The target is an AbrB/MazE/SpoVT family DNA-binding domain-containing protein from Priestia.

Target sequence: MKSTGIECVIREGGRVVIPSKLRSILAIRNKDILEIKKEHETIFLTKHDFVSVSIQEGYWYNPVDSKGRIVIPEDIRIQLNINNRDVLLVYMEDEFLVLKKQVE

Starting minibinder sequence: SIEEARKEVLKFADNAIARLKKAFKQSKNEEIIESEEVESLVKDISIGFAKMINDFQRYKRGKITEDEFQKLFNETAKEVEKLVKKVIALLKQ

In silico complex, binder last:
């Protein structure tokens, strides 16, 4: 996993703006659903299609809004101690958008 | 119970998806099938499914009560049902 040098800031309500360049590469558009999970200290987001509905443990499904924002689930924010105005480092790996809290 | 709530979400979603698939298969109007209106409505339906799953996860994890989950599920199900009917009506034109 290689650093992109891209950072994003978590905003009120756990919202983060997905950089427009990354949205273009990953074909993420308004109202698309992202599947969101946490593995250890890392947040993974990928585009999801409800062709067949399933319920998976520890996964969340949130829409991208018209401003390219996605909500990071509260459970994840609590587990990773992510607060308003914290900085997240942004990586991309295959079809995944990958977020890590910036360590001081 | 948690298992009853899980089955309720899955049963609702499976029924909605099956009805939509049937309507798309039976439609002969390619312009409507590929329209922005139908596409937007299908995305709104998917957002409804996502909300049902997230609310179920909150119930399962003890963040909301069974009564609160049931209220949220019923509200979302009513909204999704309206959207499903609208897509089906459009596809029959």
């Amino acid at each position: 996993m290689k650093s992109t040098g891209i950072e994003c800031v978590i905003r009120e309500g756990g919202r983060v703006v997905i950089p427009s360049k990354l949205r273009s590469i990953l074909a993420i558009r308004n109202k698309d659903i992202l599947e969101i999970k946490k593995e250890h200290e890392t947040i993974f987001l990928t585009k999801h299609d409800f062709v067949s509905v399933s319920i998976q443990e520890g996964y969340w499904y949130n829409p991208v809004d018209s401003k390219g924002r996605i909500v990071i689930p509260e459970d994840i924010r609590i587990q990773l101690n992510i607060n308003n105005r914290d900085v997240l480092l942004v990586y991309m790996e295959d079809e995944f958008l990958v977020l890590k809290k910036q360590v001081e | 119970s948690i298992e009853e709530a899980r089955k309720e979400v899955l049963k609702f979603a499976d029924n909605a998806i099956a009805r939509l698939k049937k309507a798309f298969k039976q439609s002969k109007n390619e312009e409507i099938i590929e329209s922005e209106e139908v596409e937007s409505l299908v995305k709104d339906i998917s957002i409804g499914f996502a909300k049902m799953i997230n609310d179920f996860q909150r119930y399962k994890r003890g963040k909301i009560t069974e009564d609160e989950f049931q209220k949220l599920f019923n509200e979302t199900a009513k909204e999704v049902e309206k959207l499903v009917k609208k897509v089906i009506a459009l596809l029959k034109q």

All structures and binding outcomes described here are computed predictions, not measurements.

The binder edit Ile47→Phe leaves predicted binding essentially unchanged, so the starting design remains the parent sequence. From helix 3, isoleucine rests against the target's Lys31, Ile33 and Pro63. Phenylalanine keeps Ile33 and Pro63 but gives up Lys31, while binder helix 1 picks up contacts with target Val51 and Ser52. This largely nonpolar patch appears to accept a ring without rewarding it.

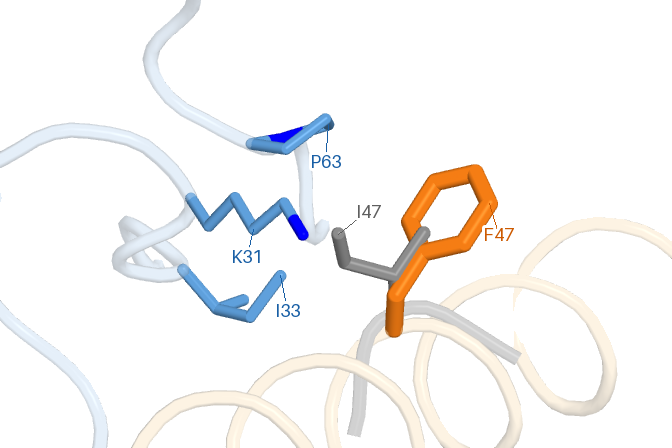
Binder Ile47→Phe beside target Lys31, Ile33 and Pro63, with the old side chain gray, the new one orange and target residues blue. In every panel, a dashed line is a polar contact in that particular model; the text follows the consensus of the predictions, so the two can differ.

Lys21→Ile, in helix 1, brings a predicted gain and enters the parent sequence. The lysine only grazes target Val51, and the isoleucine has no lasting contact with the target at all. One turn away, binder Ile17 now meets target Ser52, so the benefit may be indirect.

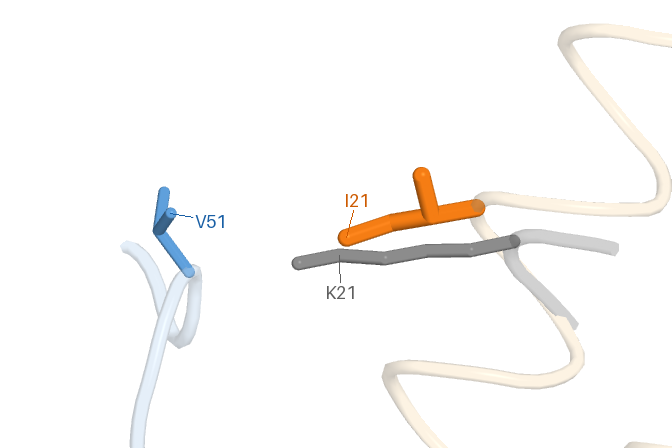
Binder Lys21→Ile near target Val51.

With Ile47→Thr the prediction holds level, and the edit is set aside. The smaller, more polar threonine loses target Lys31 and only brushes Ile33 and Pro63. Farther along helix 3, binder Asn54 and Gln57 settle against target Trp60, and binder Arg61 against target Asp75, which may compensate.

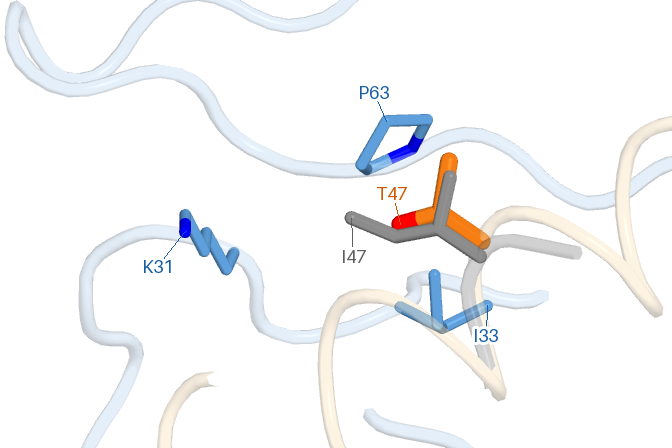
Binder Ile47→Thr with target Lys31, Ile33 and Pro63.

Ala50→Arg produces a large predicted loss and is discarded. The alanine sits midway along the binding face of helix 3, close against the target's Ile33, Phe50 and Tyr61. The variant cannot be placed reliably on the target, so its contacts are unknown. A hydrophobic space that suits a methyl group probably has no room for a long, charged side chain.

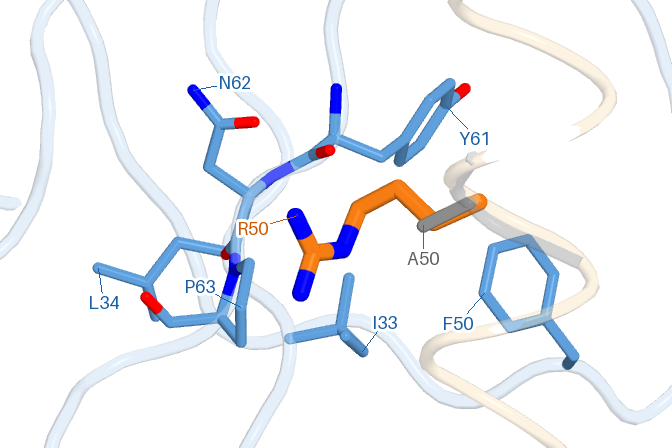
Binder Ala50→Arg, overlaid on the parent sequence's pose, among target residues including Ile33, Phe50 and Tyr61.

A predicted loss follows Ser46→Val, and the parent sequence keeps its serine. Either side chain lies against target Phe50 from helix 3. With valine, however, binder Phe49 leaves that ring and binder Ile17 leaves target Ser52, while the binder's Asn54, Gln57 and Arg58 meet target Trp60. The branched side chain may shift how the binder sits, exchanging contacts at one end for less useful ones at the other.

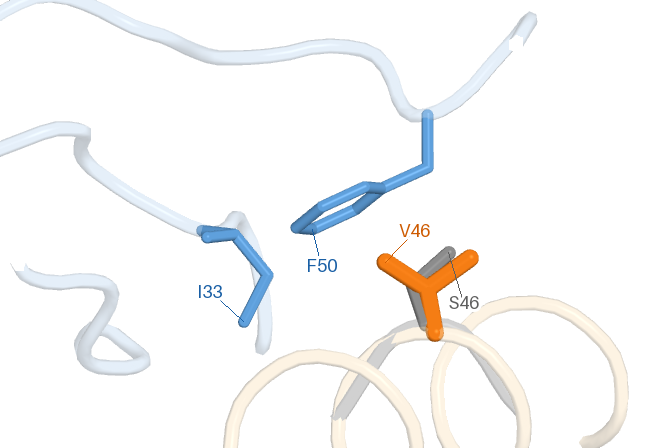
Binder Ser46→Val next to target Ile33 and Phe50.

The helix 3 variant Ile53→Arg/Asn54→Gly shows a large predicted loss, and neither edit is kept. Ile53 normally nestles among the target's Phe50, Val53, Ile55 and Tyr61, while Asn54 hydrogen bonds to target Asn62 and the backbone of Tyr61. No dependable bound arrangement emerges for the variant. A charge in the hydrophobic cluster, the missing hydrogen bonds and glycine's tendency to loosen a helix could all contribute, but their effects cannot be separated.

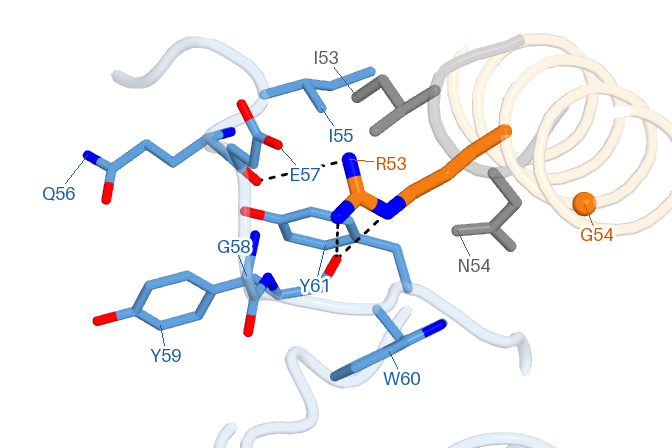
Binder Ile53→Arg/Asn54→Gly along the target segment from Ile55 to Tyr61.

Ile21→Lys/Glu30→Lys gives a predicted gain and becomes the parent sequence. The restored Lys21 hydrogen bonds to the backbone of target Val51, and binder Asn54 and Gln57 come to rest on target Trp60. Position 30, in helix 2, has no persistent target contact with either charge. Because this variant differs from the start only by Glu30→Lys, that edit appears responsible for its advantage over the start, though no direct contact explains why.

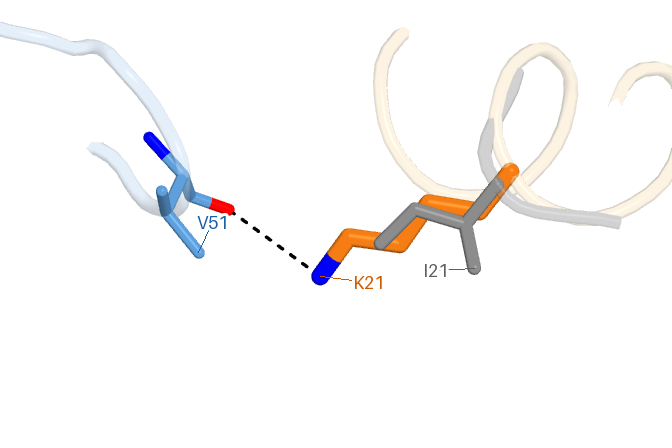
Binder Ile21→Lys beside target Val51.

For Ile53→Leu the result is a large predicted loss, so isoleucine stays. Leucine still reaches the target's Phe50, Ile55 and Tyr61 but misses Val53. Helix 1 also loosens its hold: binder Leu10 loses target Ser54, Ile17 loses target Ser52, and Lys21 loses its bond to target Val51. The two isomers differ in where they branch, which suggests that this site reads shape as well as hydrophobicity.

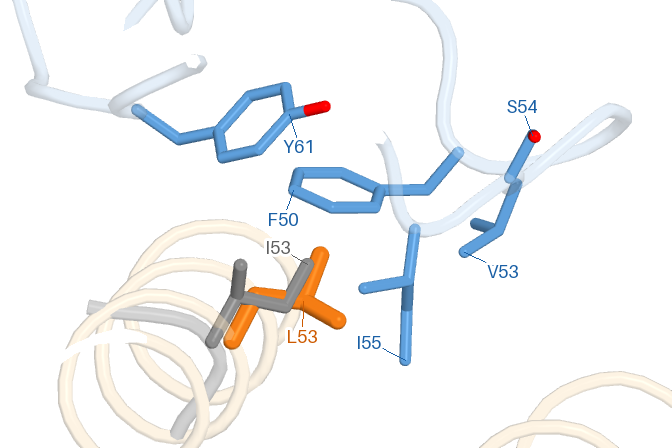
Binder Ile53→Leu among target Phe50, Val53, Ser54, Ile55 and Tyr61.

Leu10→Tyr/Ser40→Asp is dropped after a large predicted loss. In helix 1, leucine spans target Val53, Ser54 and Ile55, whereas tyrosine holds only Ile55, and the binder's neighboring Val9 and Ala13 lose their hydrophobic contacts. In helix 3, Asp40 replaces a hydrogen bond to target Lys31 with a salt bridge, and another bridge forms between binder Arg6 and target Glu57. Disturbed packing along helix 1 may outweigh these new pairings, although neither edit is tested alone.

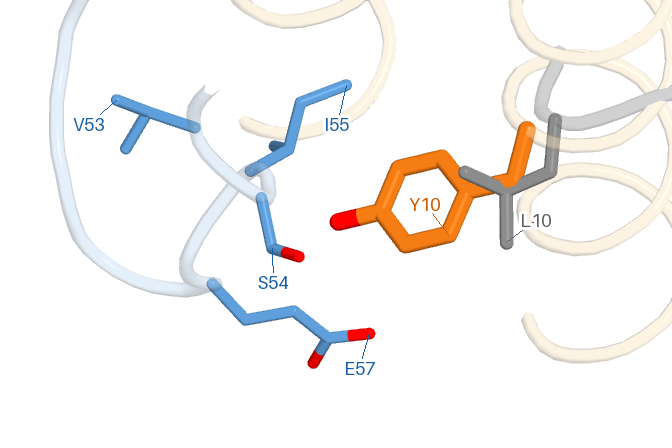
Binder Leu10→Tyr with target Val53, Ser54, Ile55 and Glu57.

Lys21→Leu makes no appreciable difference to the prediction, and lysine is retained. The hydrogen bond to the backbone of target Val51 disappears, and leucine finds no stable partner in its place. Taken with the earlier isoleucine variant, this suggests that the bond is dispensable.

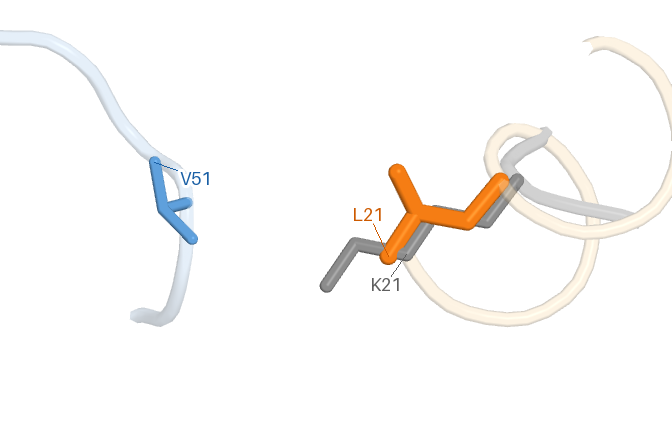
Binder Lys21→Leu near target Val51.

Combining Ile47→Val/Gln57→Ile leads to a predicted loss, leaving the parent sequence as it is. Valine retains target Pro63 but no longer reaches Lys31 or Ile33. Later in helix 3, glutamine hydrogen bonds to the backbone of target Gln56 and Tyr59 and leans on Trp60; isoleucine cannot form those bonds and merely skims Tyr59 and Trp60. Binder Ser40 also loses its bond to target Lys31. Since position 47 tolerates threonine, the glutamine edit is the likelier cause, but the pair leaves this unproven.

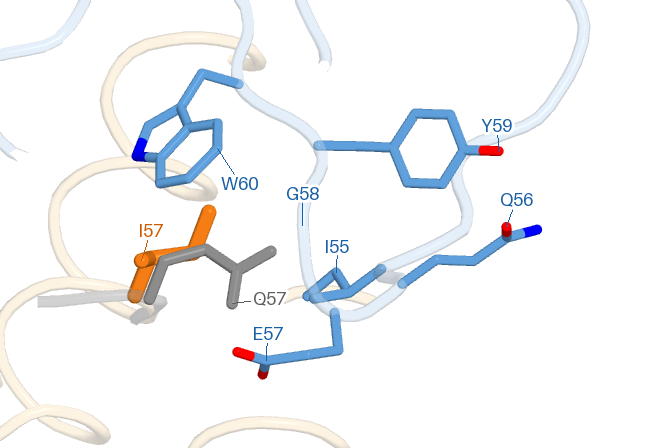
Binder Gln57→Ile beside the target segment from Ile55 to Trp60.

Ile47→Asp incurs a large predicted loss and is not carried forward. Where isoleucine lies firmly on target Lys31, Ile33 and Pro63, aspartate makes only glancing contact with Ile33 and Pro63, and binder Asn54 slips off target Trp60. Threonine makes similarly faint contact without penalty, so the likely problem is a negative charge, partly stripped of water, against a nonpolar surface.

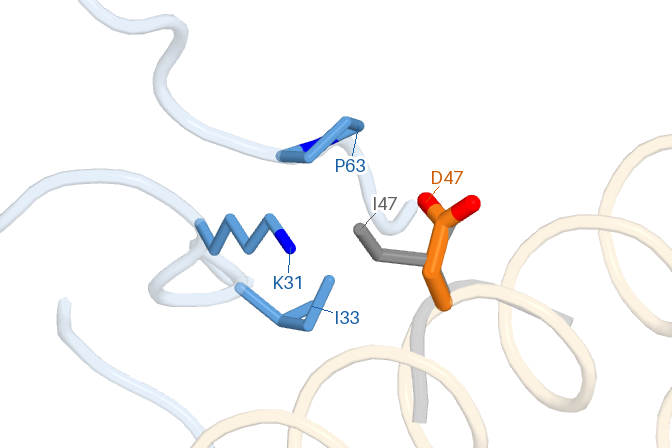
Binder Ile47→Asp facing target Lys31, Ile33 and Pro63.

Predicted binding stays about the same with Arg6→Lys, which is not adopted. Near the beginning of helix 1, arginine lies at the fringe of target Ile55, and lysine fits against it more closely. Meanwhile binder Phe49 loses target Val53. These changes may cancel, or both may matter little.

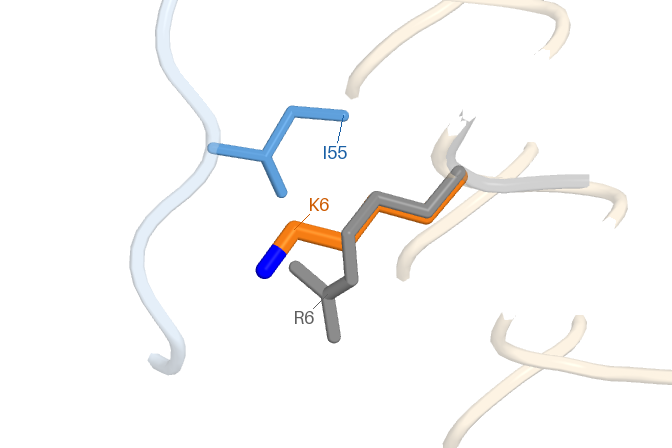
Binder Arg6→Lys next to target Ile55.

Leu10→Ser is neutral in the prediction, and the parent sequence keeps leucine. Packing against target Val53, Ser54 and Ile55 gives way to hydrogen bonds from binder Ser10 and Asp14 to the backbone of target Val53. The binder's Arg6 and Ile17 also gain contact with target Ile55 and Phe50, respectively. This target loop seems able to accept a partner through either its side chains or its backbone.

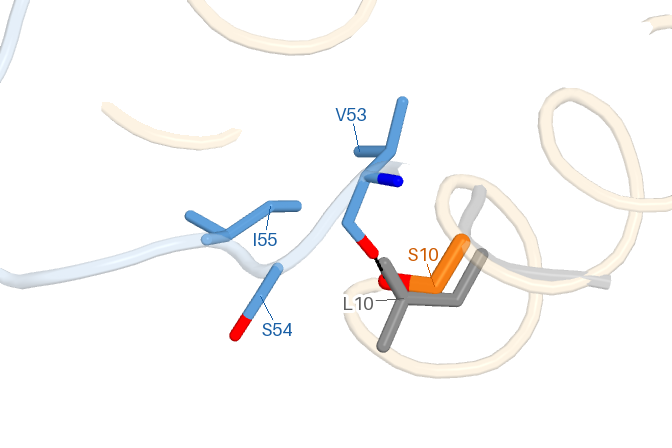
Binder Leu10→Ser alongside target Val53, Ser54 and Ile55.

Arg61→Thr yields neither a predicted gain nor a loss and is left out. At the end of helix 3, arginine lies against target Trp60 and forms a salt bridge with target Asp75. The short, uncharged threonine scarcely reaches Asp75, implying that the arginine's interactions bring little net benefit.

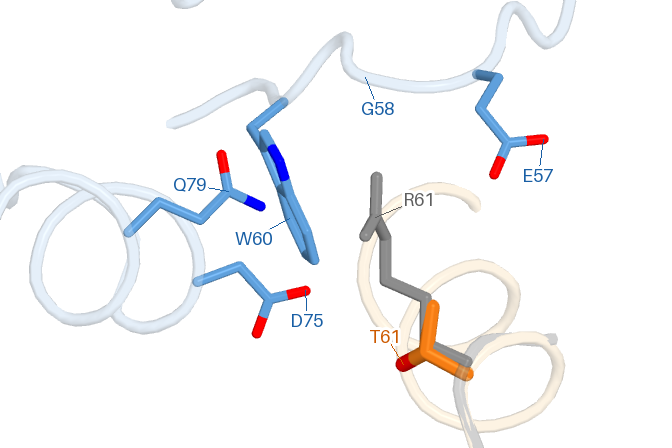
Binder Arg61→Thr with nearby target residues, including Trp60, Asp75 and Gln79.

At the same position, Arg61→Lys gives a predicted gain and joins the parent sequence. Lysine preserves both the contact with target Trp60 and the salt bridge to target Asp75, and it also fits snugly against that aspartate. As threonine does about as well as arginine, positive charge alone is an unlikely explanation; the slimmer lysine may simply suit the local geometry better.

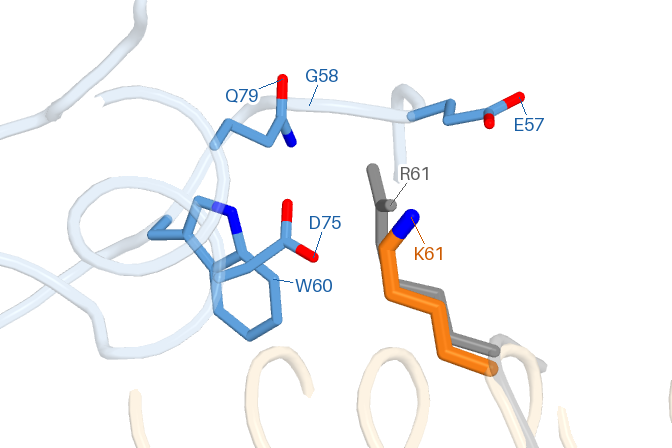
Binder Arg61→Lys with nearby target residues, including Trp60, Asp75 and Gln79.

Ile53→Leu/Arg58→Gln results in a large predicted loss, and both edits are discarded. Leucine here retains the target's Phe50, Val53, Ile55 and Tyr61, while glutamine, also in helix 3, gives up the arginine's contact with target Trp60. A new salt bridge from binder Lys63 to target Asp75 does not rescue the variant. Leucine is suspect because it causes a large predicted loss alone, but its contacts here do not explain the outcome, and the glutamine may contribute.

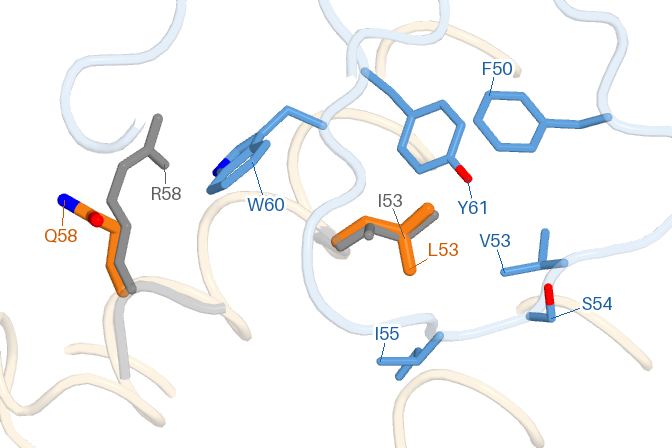
Binder Ile53→Leu/Arg58→Gln with target residues including Phe50, Val53, Ile55, Trp60 and Tyr61.

Phe49→Leu leaves the prediction much as it is, and phenylalanine remains. In helix 3, the ring touches target Phe50 and Val53, whereas leucine holds only Phe50. The binder's Ile17, Lys21 and Ala50 add packing against target Phe50, Val51 and Ile33, respectively, perhaps making up for the smaller side chain.

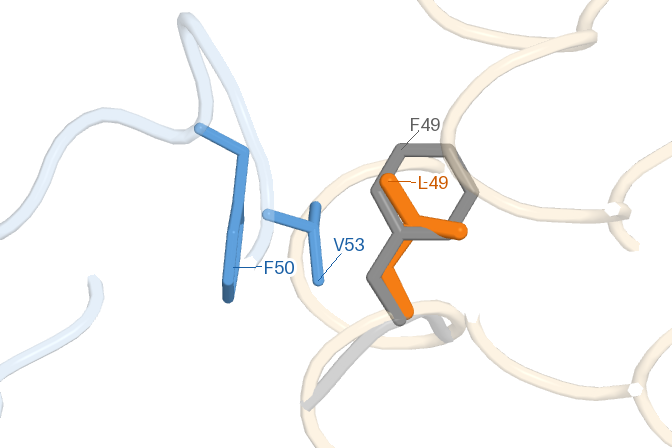
Binder Phe49→Leu beside target Phe50 and Val53.

The best design overall carries Glu30→Lys/Arg61→Lys relative to the start. It shows a large predicted gain over that design, and its interface is modelled with confidence.

Its sequence is: SIEEARKEVLKFADNAIARLKKAFKQSKNKEIIESEEVESLVKDISIGFAKMINDFQRYKKGKITEDEFQKLFNETAKEVEKLVKKVIALLKQ

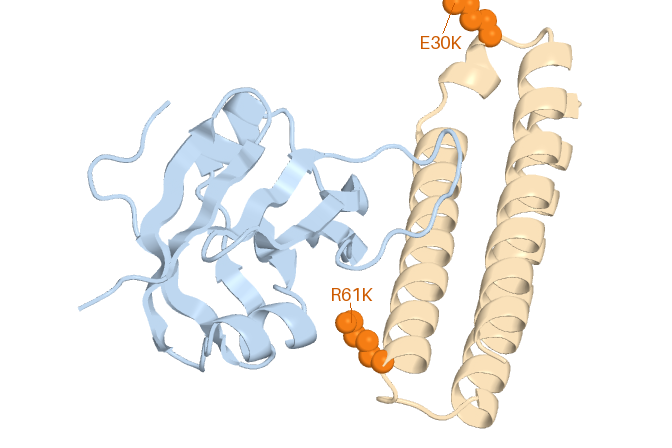
The whole complex, with the target pale blue, the binder pale orange and the side chains from Glu30→Lys/Arg61→Lys as orange spheres.

The predictions favor a binder whose helix 3 closely fits the hydrophobic surface formed by the target's Phe50, Val53, Ile55 and Tyr61. On the binder, that means isoleucine at 53, a small alanine at 50 and serine rather than valine at 46. Position 49 accepts phenylalanine or leucine, and 47 accepts isoleucine, phenylalanine or threonine. Helix 1 lines the target loop from Val51 to Ile55, with either leucine or serine at binder position 10.

Around this core, the favored design keeps Asn54 and Gln57 for hydrogen bonds to the target backbone, though neither is tested alone. Its Lys43, Asp44 and Lys60, never varied, pair with target Asp32, Lys31 and Glu57, respectively. Lysine is preferred at binder position 61, facing target Asp75, and at 30, which lacks direct contact. The predictions argue against arginine at 50, aspartate at 47 and even the conservative leucine at 53. From paired edits only, they also counsel caution with tyrosine at 10, arginine at 53, glycine at 54 and isoleucine at 57, and against relying on extra peripheral salt bridges to offset a disturbed core.